A binder for the bacterial DUF971 domain-containing protein faced a problem of mixed chemistry. The site was built largely from β-strands, where hydrophobic side chains lay close to acidic, basic and neutral polar ones. Covering nonpolar surface generally favors association, but every polar group covered along with it gives up water and needs a suitable partner in return.

The target had this sequence: MTLGKSKTPVIKSLHEVGSYAVGVQWSDGHDSIYPLENLRRFCPCDSCRGNVQGELPQASKRLRQFSRLGAQGVFLGWGDGHETLYTTHQLRELCRCAYCVTEPERPITGG

The starting binder, a nanobody of 123 residues, had this one: QWQLVESGGGLVQAGGSLRLSCTASGFTGHIIVTGWYRQTAGNEREWVAFISKTGATRYADSVKGRFTISRDNAKNTVYLQMNSLKPEDTAVYYCAAYLIPPGSLTDYAEPYWGQGTPVTVSS

Predicted complex (target, then binder):
Amino acid sequence: MTLGKSKTPVIKSLHEVGSYAVGVQWSDGHDSIYPLENLRRFCPCDSCRGNVQGELPQASKRLRQFSRLGAQGVFLGWGDGHETLYTTHQLRELCRCAYCVTEPERPITGG
Amino acid sequence: QWQLVESGGGLVQAGGSLRLSCTASGFTGHIIVTGWYRQTAGNEREWVAFISKTGATRYADSVKGRFTISRDNAKNTVYLQMNSLKPEDTAVYYCAAYLIPPGSLTDYAEPYWGQGTPVTVSS
């Protein structure tokens, strides 16, 4: 099923998974798990450009704060003071859940 | 009591520019994210841009490259610079403030809204 042109699924919950990841339940039944390092490396800001390379200090990969921003996005505050804003669409595009991995002919959709 | 006060809306020709301001008047806490939204009659509010307290930004695809969100922390003010305006940008523009508690890892944040500033782009 192509998640489509009219609506990106909404986030139903945003939560910690252990000390290493953030979990997201989506309105369409997908469950995403995002390793913190990946969320940091894919930060879309002008400095990071979605492609942080090299060794990251532990504080750069530790969450201090996160929250949903209504239906539109997710805020992440990191231990080094860096801030990451993802749109719901961007976050959905990063999903590697079983549905997304099991059906390779379908586009990976994101939030 | 504090409030968000938008200003800078008006009538402009297509191709023109406007700068909107949103000031958090009387606020002494921490606004973590400020956003701009817009609304046309009969439609839900459409997200336009976000800015964090340290300057991280995201934009809706429809305005990317034409609009710039920025902030002046000394004035408690967030701006939306709107360039290359199109008739499709005609809307009431709303400022939204997200108060996210320190150390919060599970929160859903509803925004506090301003009253809006109308923008009309004529062809």

All structures were computer models, and all binding outcomes were predictions drawn from them, with nothing measured. Residues were numbered sequentially along each chain, without an antibody numbering scheme. Each mutant was made from the best design so far and compared with it.

The first mutant changed F to N at position 50, in CDR2, where the phenylalanine ring had rested against target L69 and Q72. The predicted effect on binding was a severe impairment, and the mutation was dropped. Asparagine only grazed target L69 and L85. A small polar amide probably could not replace the broad nonpolar face that the ring had offered.

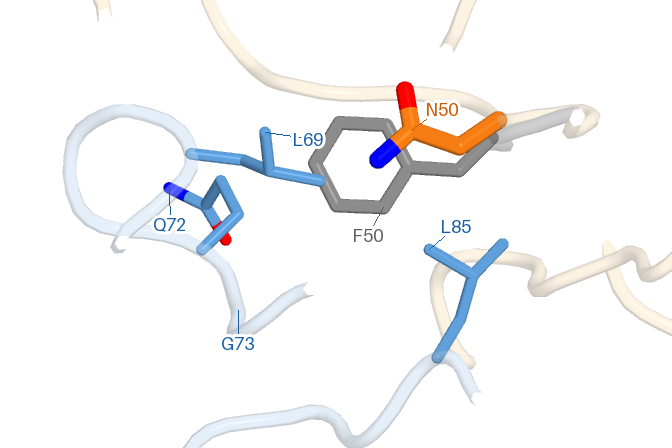
F to N at binder position 50, with the old side chain in gray, the new one in orange, and target L69, Q72, G73 and L85 in blue. These views use one predicted model apiece and draw its polar contacts as dashes; the text counts only contacts that most of the models share.

In CDR3, S to I at position 104 replaced a serine that shared a main-chain hydrogen bond with target F66. When this mutation was modeled, the stability of the complex was essentially unaffected, and serine stayed. The isoleucine backbone bonded to that of target R64 instead, apparently an even trade.

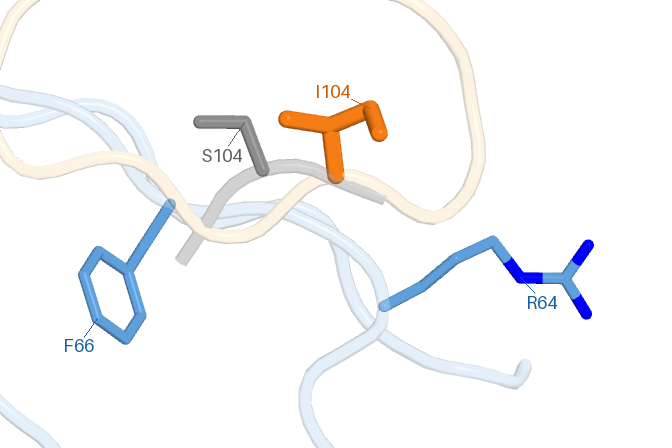
S to I at binder position 104, beside target R64 and F66.

R to Q at position 58, in CDR2, removed an arginine that had lain against target P44 and L85. For this binder, the mutation was predicted to help binding, and it was carried forward. Glutamine packed against target L85 and T87 and formed hydrogen bonds to the L85 backbone and to Q90, while binder S52 also came into contact with L85. The shorter, neutral side chain seemed to place its amide where polar partners were available, whereas arginine had supplied only packing.

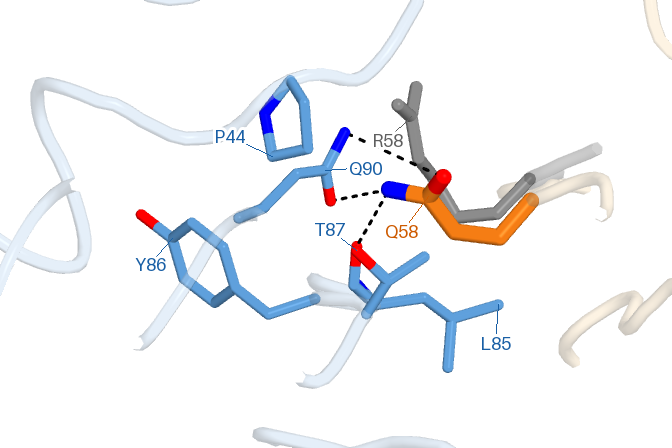
R to Q at binder position 58, among target P44, L85, T87 and Q90.

Next door, T to V at position 57 altered a residue that only brushed target L85. In the models, the binder bearing valine performed like the best design so far, and it was not kept. Valine remained just as peripheral, so exchanging a hydroxyl for a methyl group probably buried little. Elsewhere, a backbone hydrogen bond from binder Y108 to target S67 disappeared without evident cost.

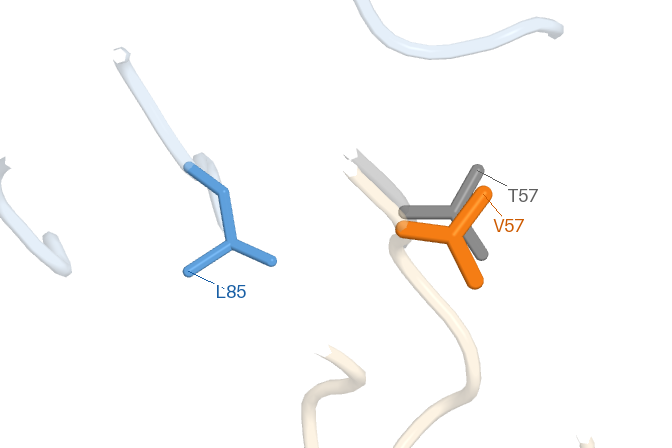
T to V at binder position 57, near target L85.

T to P at position 106 affected a CDR3 threonine in glancing contact with target F66, S67 and R68. Against the best design so far, the mutant tied on predicted binding, and threonine remained. Proline made little contact itself, but its neighbors rearranged. Binder D107 and A109 gained main-chain hydrogen bonds with target R68, binder I100 traded target S67 and F75 for Q65, and binder P101 lost its bond to Q65. These gains and losses may have canceled.

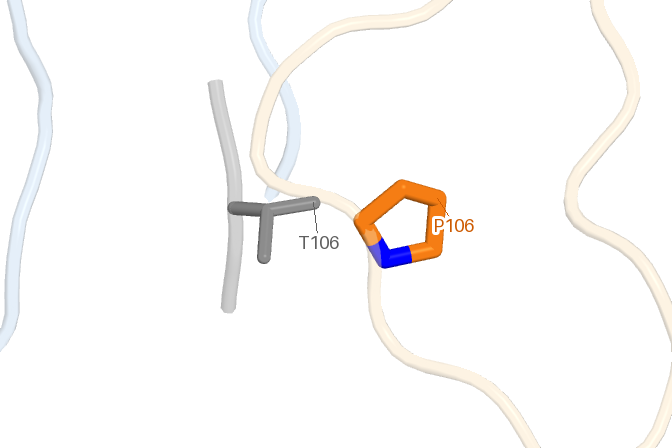
T to P at binder position 106, with no target residue near enough to be drawn.

T to D at position 54 replaced a CDR2 threonine that touched target E83 and hydrogen-bonded to it through both backbone and side chain. The mutation yielded a binder computed to be equivalent to the best design so far, and it was set aside. Aspartate preserved the backbone bond and added one to the main chain of E83, but brought two negative charges together. A new salt bridge from binder K53 to E83 may have offset the repulsion.

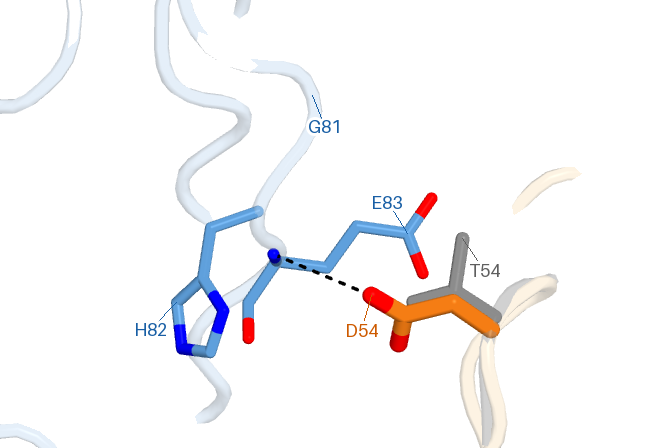
T to D at binder position 54, beside target G81, H82 and E83.

In CDR1, V to M at position 33 lengthened a side chain seated against target L69 and F75. The prediction was an impairment of binding, so valine was retained. Methionine touched target L69 and L85, and the whole binder shifted. Although some new contacts formed, binder F50 left target L69 and Q72, and binder W47 also left Q72. The space apparently suited a compact residue, and fitting a longer one disturbed the surrounding packing.

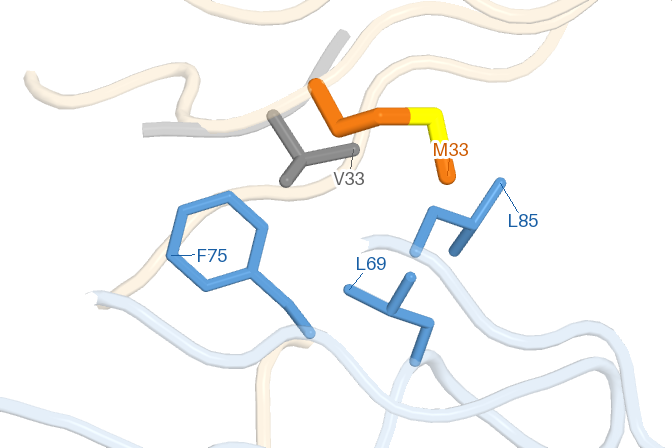
V to M at binder position 33, among target L69, F75 and L85.

T to L at position 57 put a larger hydrophobic group in place of the threonine that skimmed target L85. The modeled complex was neither stabilized nor destabilized, and the mutation was left behind. Leucine engaged L85 no more than valine had, while binder I100 gained contact with target Q65 and binder S52 lost contact with L85. Position 57 seemed too marginal for added hydrophobicity to matter.

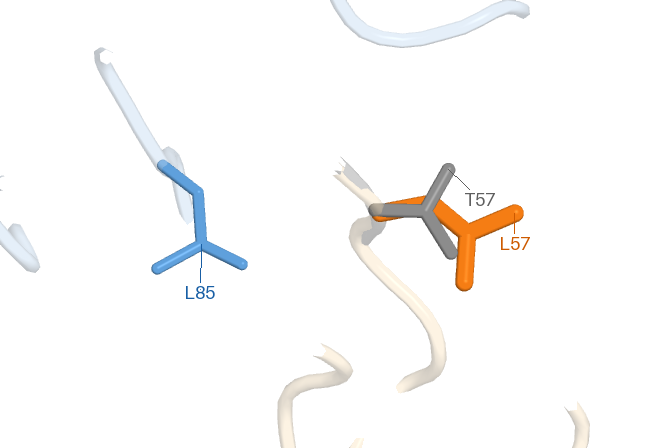
T to L at binder position 57, near target L85.

L to R at position 105 replaced a CDR3 leucine lying against target E16, Q65 and F66. This mutation helped predicted binding and joined Q58 in the best design so far. Arginine formed a salt bridge with target E16, hydrogen-bonded to the backbones of L63 and R64, and packed against R64 and F66. Other CDR3 contacts were both gained and lost. The likely advantage was that a guanidinium group could satisfy a carboxylate and main-chain carbonyls, while leucine could bond to neither.

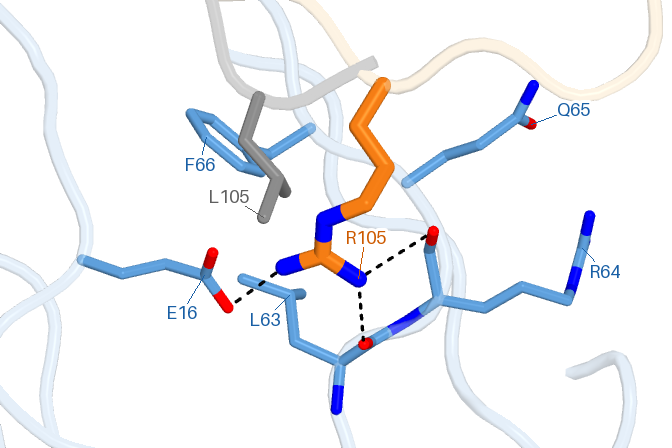
L to R at binder position 105, among target E16, L63, R64, Q65 and F66.

Q to E at position 58 charged the residue that bonded to target Q90 and the L85 backbone. The binder bearing glutamate was predicted to underperform the best design so far, and glutamine stayed. Packing against target L85 and T87 survived, as did the bond to Q90, but the bond to the L85 backbone vanished, along with one from binder R105 to target R64. Glutamate has nearly the shape of glutamine but lacks its hydrogen-bond donor, which probably accounted for the loss.

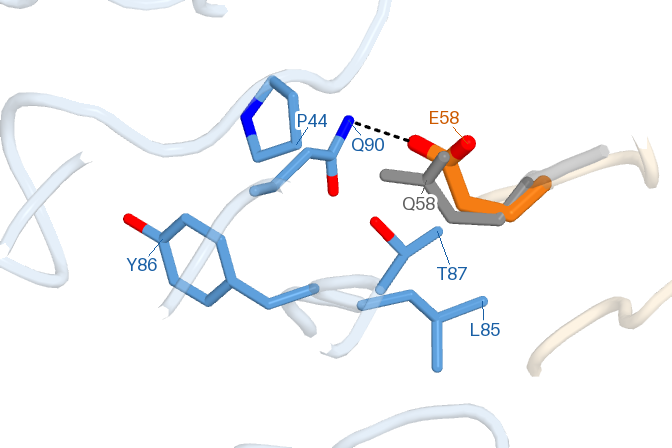
Q to E at binder position 58, among target P44, L85, T87 and Q90.

Y to E at position 108 removed a CDR3 ring that leaned on target R68 and G70. The computed result was a likely tie with the best design so far, which kept its tyrosine. Glutamate maintained both contacts and added a salt bridge to R68. The attraction may have done no more than repay the cost of partly dehydrating the two charges.

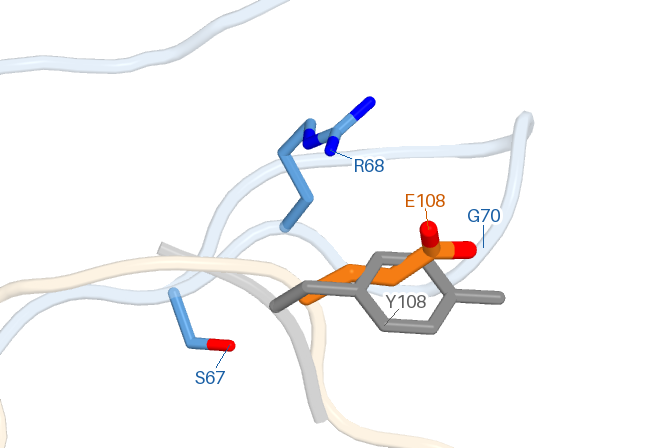
Y to E at binder position 108, beside target S67, R68 and G70.

Y to R at position 108 placed the opposite charge where tyrosine met target R68 and G70. It yielded a binder of equivalent predicted affinity and was not adopted. Arginine lost the packing and sat near the like charge of R68, while binder I100 and P101 gained backbone hydrogen bonds to target Q65. Tolerance of either charge suggested a position where water screened electrostatic effects.

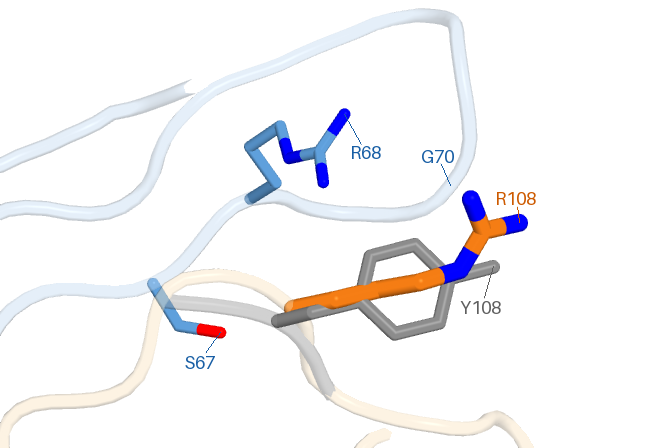
Y to R at binder position 108, beside target S67, R68 and G70.

In CDR2, A to D at position 56 replaced an alanine that nestled against target L85. The models indicated a probable impairment, and alanine was kept. Aspartate touched target C45 instead, binder S52 lost its packing against target E83, and binder K53 and T54 lost their backbone hydrogen bonds to it. A larger, charged group seemed unsuited to the leucine surface and apparently unsettled the adjoining turn.

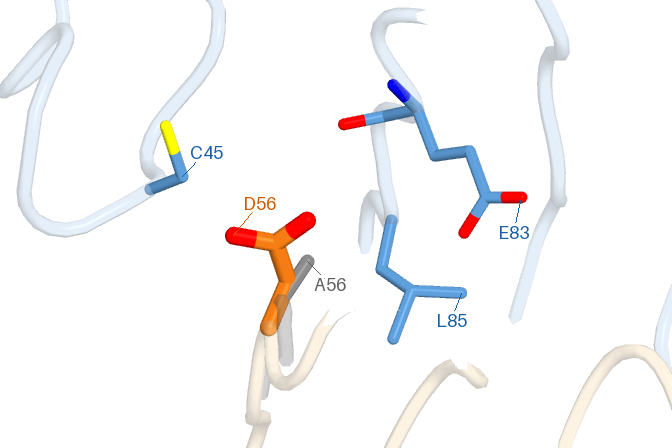
A to D at binder position 56, among target C45, E83 and L85.

F to N at position 50 was then made in the design carrying Q58 and R105, where the ring still covered target L69 and Q72. The modeled complex was strongly destabilized, and phenylalanine stayed. Asparagine scarcely reached target L85, binder A56 lost its contact there, and binder R105 lost its bond to target R64. Better polar contacts elsewhere evidently could not substitute for the aromatic packing.

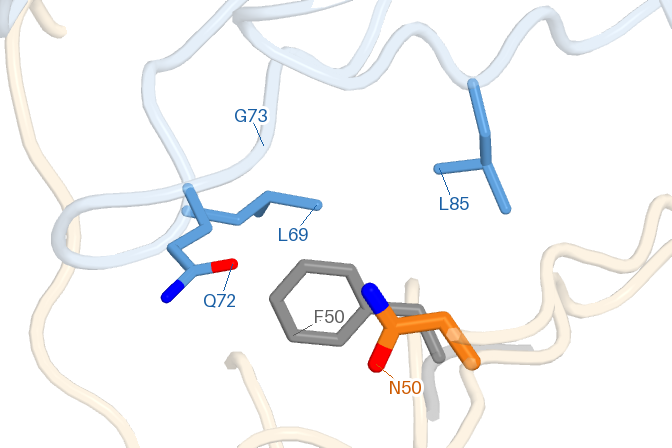
F to N at binder position 50, among target L69, Q72, G73 and L85.

Y to D at position 108 substituted a short acid for the tyrosine adjoining target R68 and G70. For this binder, the mutation was computed to be binding-neutral, and it was not retained. Aspartate touched R68 and formed a salt bridge with it, while binder R105 lost its bond to target R64. As with glutamate, an ion pair here brought no apparent net benefit.

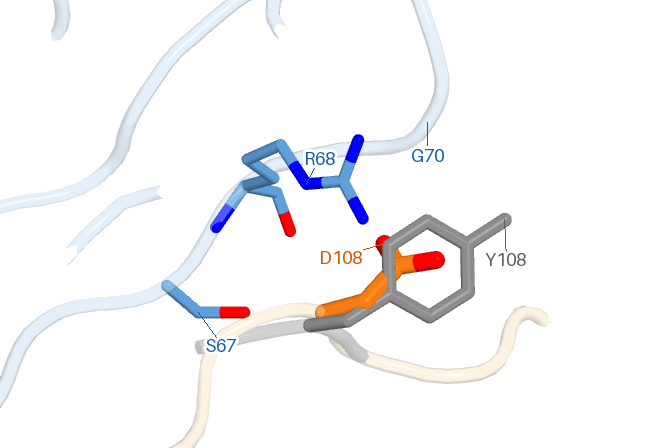
Y to D at binder position 108, beside target S67, R68 and G70.

I to L at position 32 moved the branch point of a CDR1 side chain that contacted target F75. The binder bearing leucine underperformed the best design so far in predicted binding and was discarded. Leucine still met F75 and also reached target Q65, while contacts elsewhere were exchanged, with binder K53, R105 and A109 each losing a hydrogen bond. The local contacts did not explain the result, although the altered shape may have displaced neighboring loops.

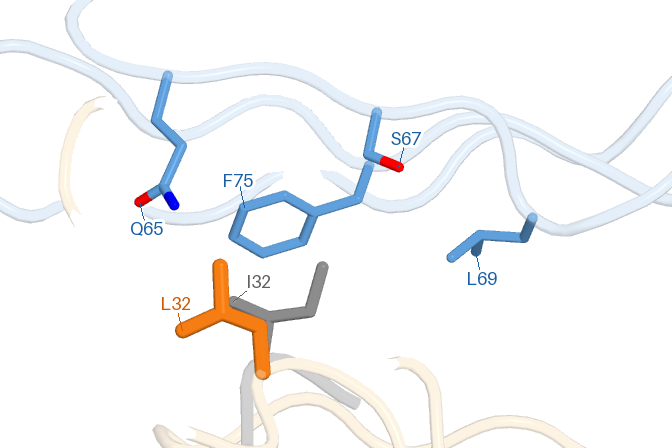
I to L at binder position 32, among target Q65, S67, L69 and F75.

D to G at position 107 removed a CDR3 side chain that touched target L14, bonded to its backbone and formed a salt bridge with target R68. The aspartate's main chain had also bonded to R68. The mutation yielded a binder predicted to be tighter, and it was carried forward. Glycine only grazed target F66 and S67, but binder R105 gained a main-chain hydrogen bond with F66, and binder A109 switched its main-chain partner from target R68 to G70. The flexibility of glycine may have let the loop settle more comfortably along the target strand.

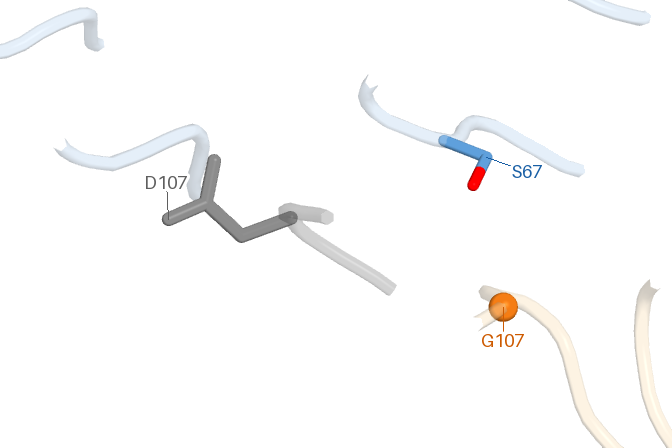
D to G at binder position 107, near target S67, with the old binder laid onto the new pose.

S to A at position 52 removed the hydroxyl from a CDR2 serine that bonded to target E83 and touched both E83 and L85. The predicted effect was a wash, and serine stayed. Alanine kept the packing without the hydrogen bond, suggesting that this bond contributed little.

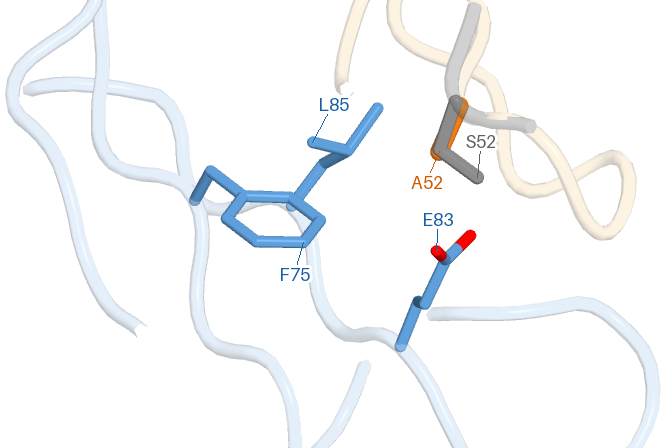
S to A at binder position 52, among target F75, E83 and L85.

The best design overall combined R to Q at position 58, L to R at position 105 and D to G at position 107. It was predicted to bind far better than the starting nanobody, and its interface was modeled with confidence.

Its sequence was: QWQLVESGGGLVQAGGSLRLSCTASGFTGHIIVTGWYRQTAGNEREWVAFISKTGATQYADSVKGRFTISRDNAKNTVYLQMNSLKPEDTAVYYCAAYLIPPGSRTGYAEPYWGQGTPVTVSS

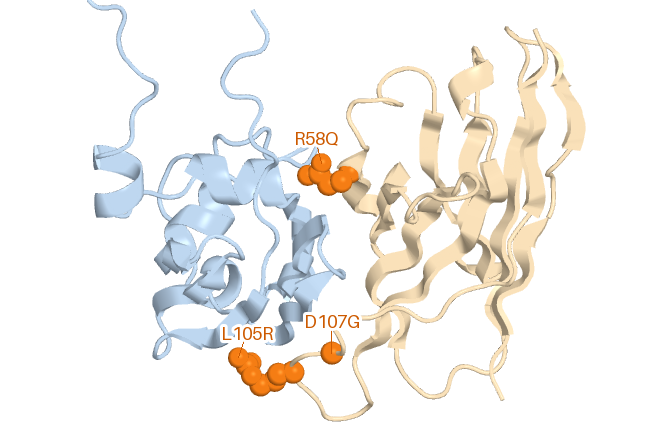
The final complex, with the target in pale blue, the binder in pale orange and the side chains that differ from the start as orange spheres.

The predictions favored a binder that fitted closely over target L69, Q72 and F75, with an aromatic ring at position 50 and β-branched hydrophobic residues at 32 and 33. Binder Y37, W47 and Y98 added to this packing but were never varied. Around that center, the models preferred a neutral amide at 58 for target Q90 and the L85 backbone, a small alanine at 56 against L85, and a CDR2 turn whose backbone bonded to target E83. In CDR3 they favored arginine at 105, facing target E16 and nearby backbone carbonyls, and glycine at 107.

Binder positions 52, 54, 57, 104, 106 and 108 tolerated the mutations tried without predicted gain, even when a salt bridge was added. The changes to avoid, according to the models, were a small polar residue at 50 above all, followed by extra length at 33, altered branching at 32, and a negative charge at 56 or 58.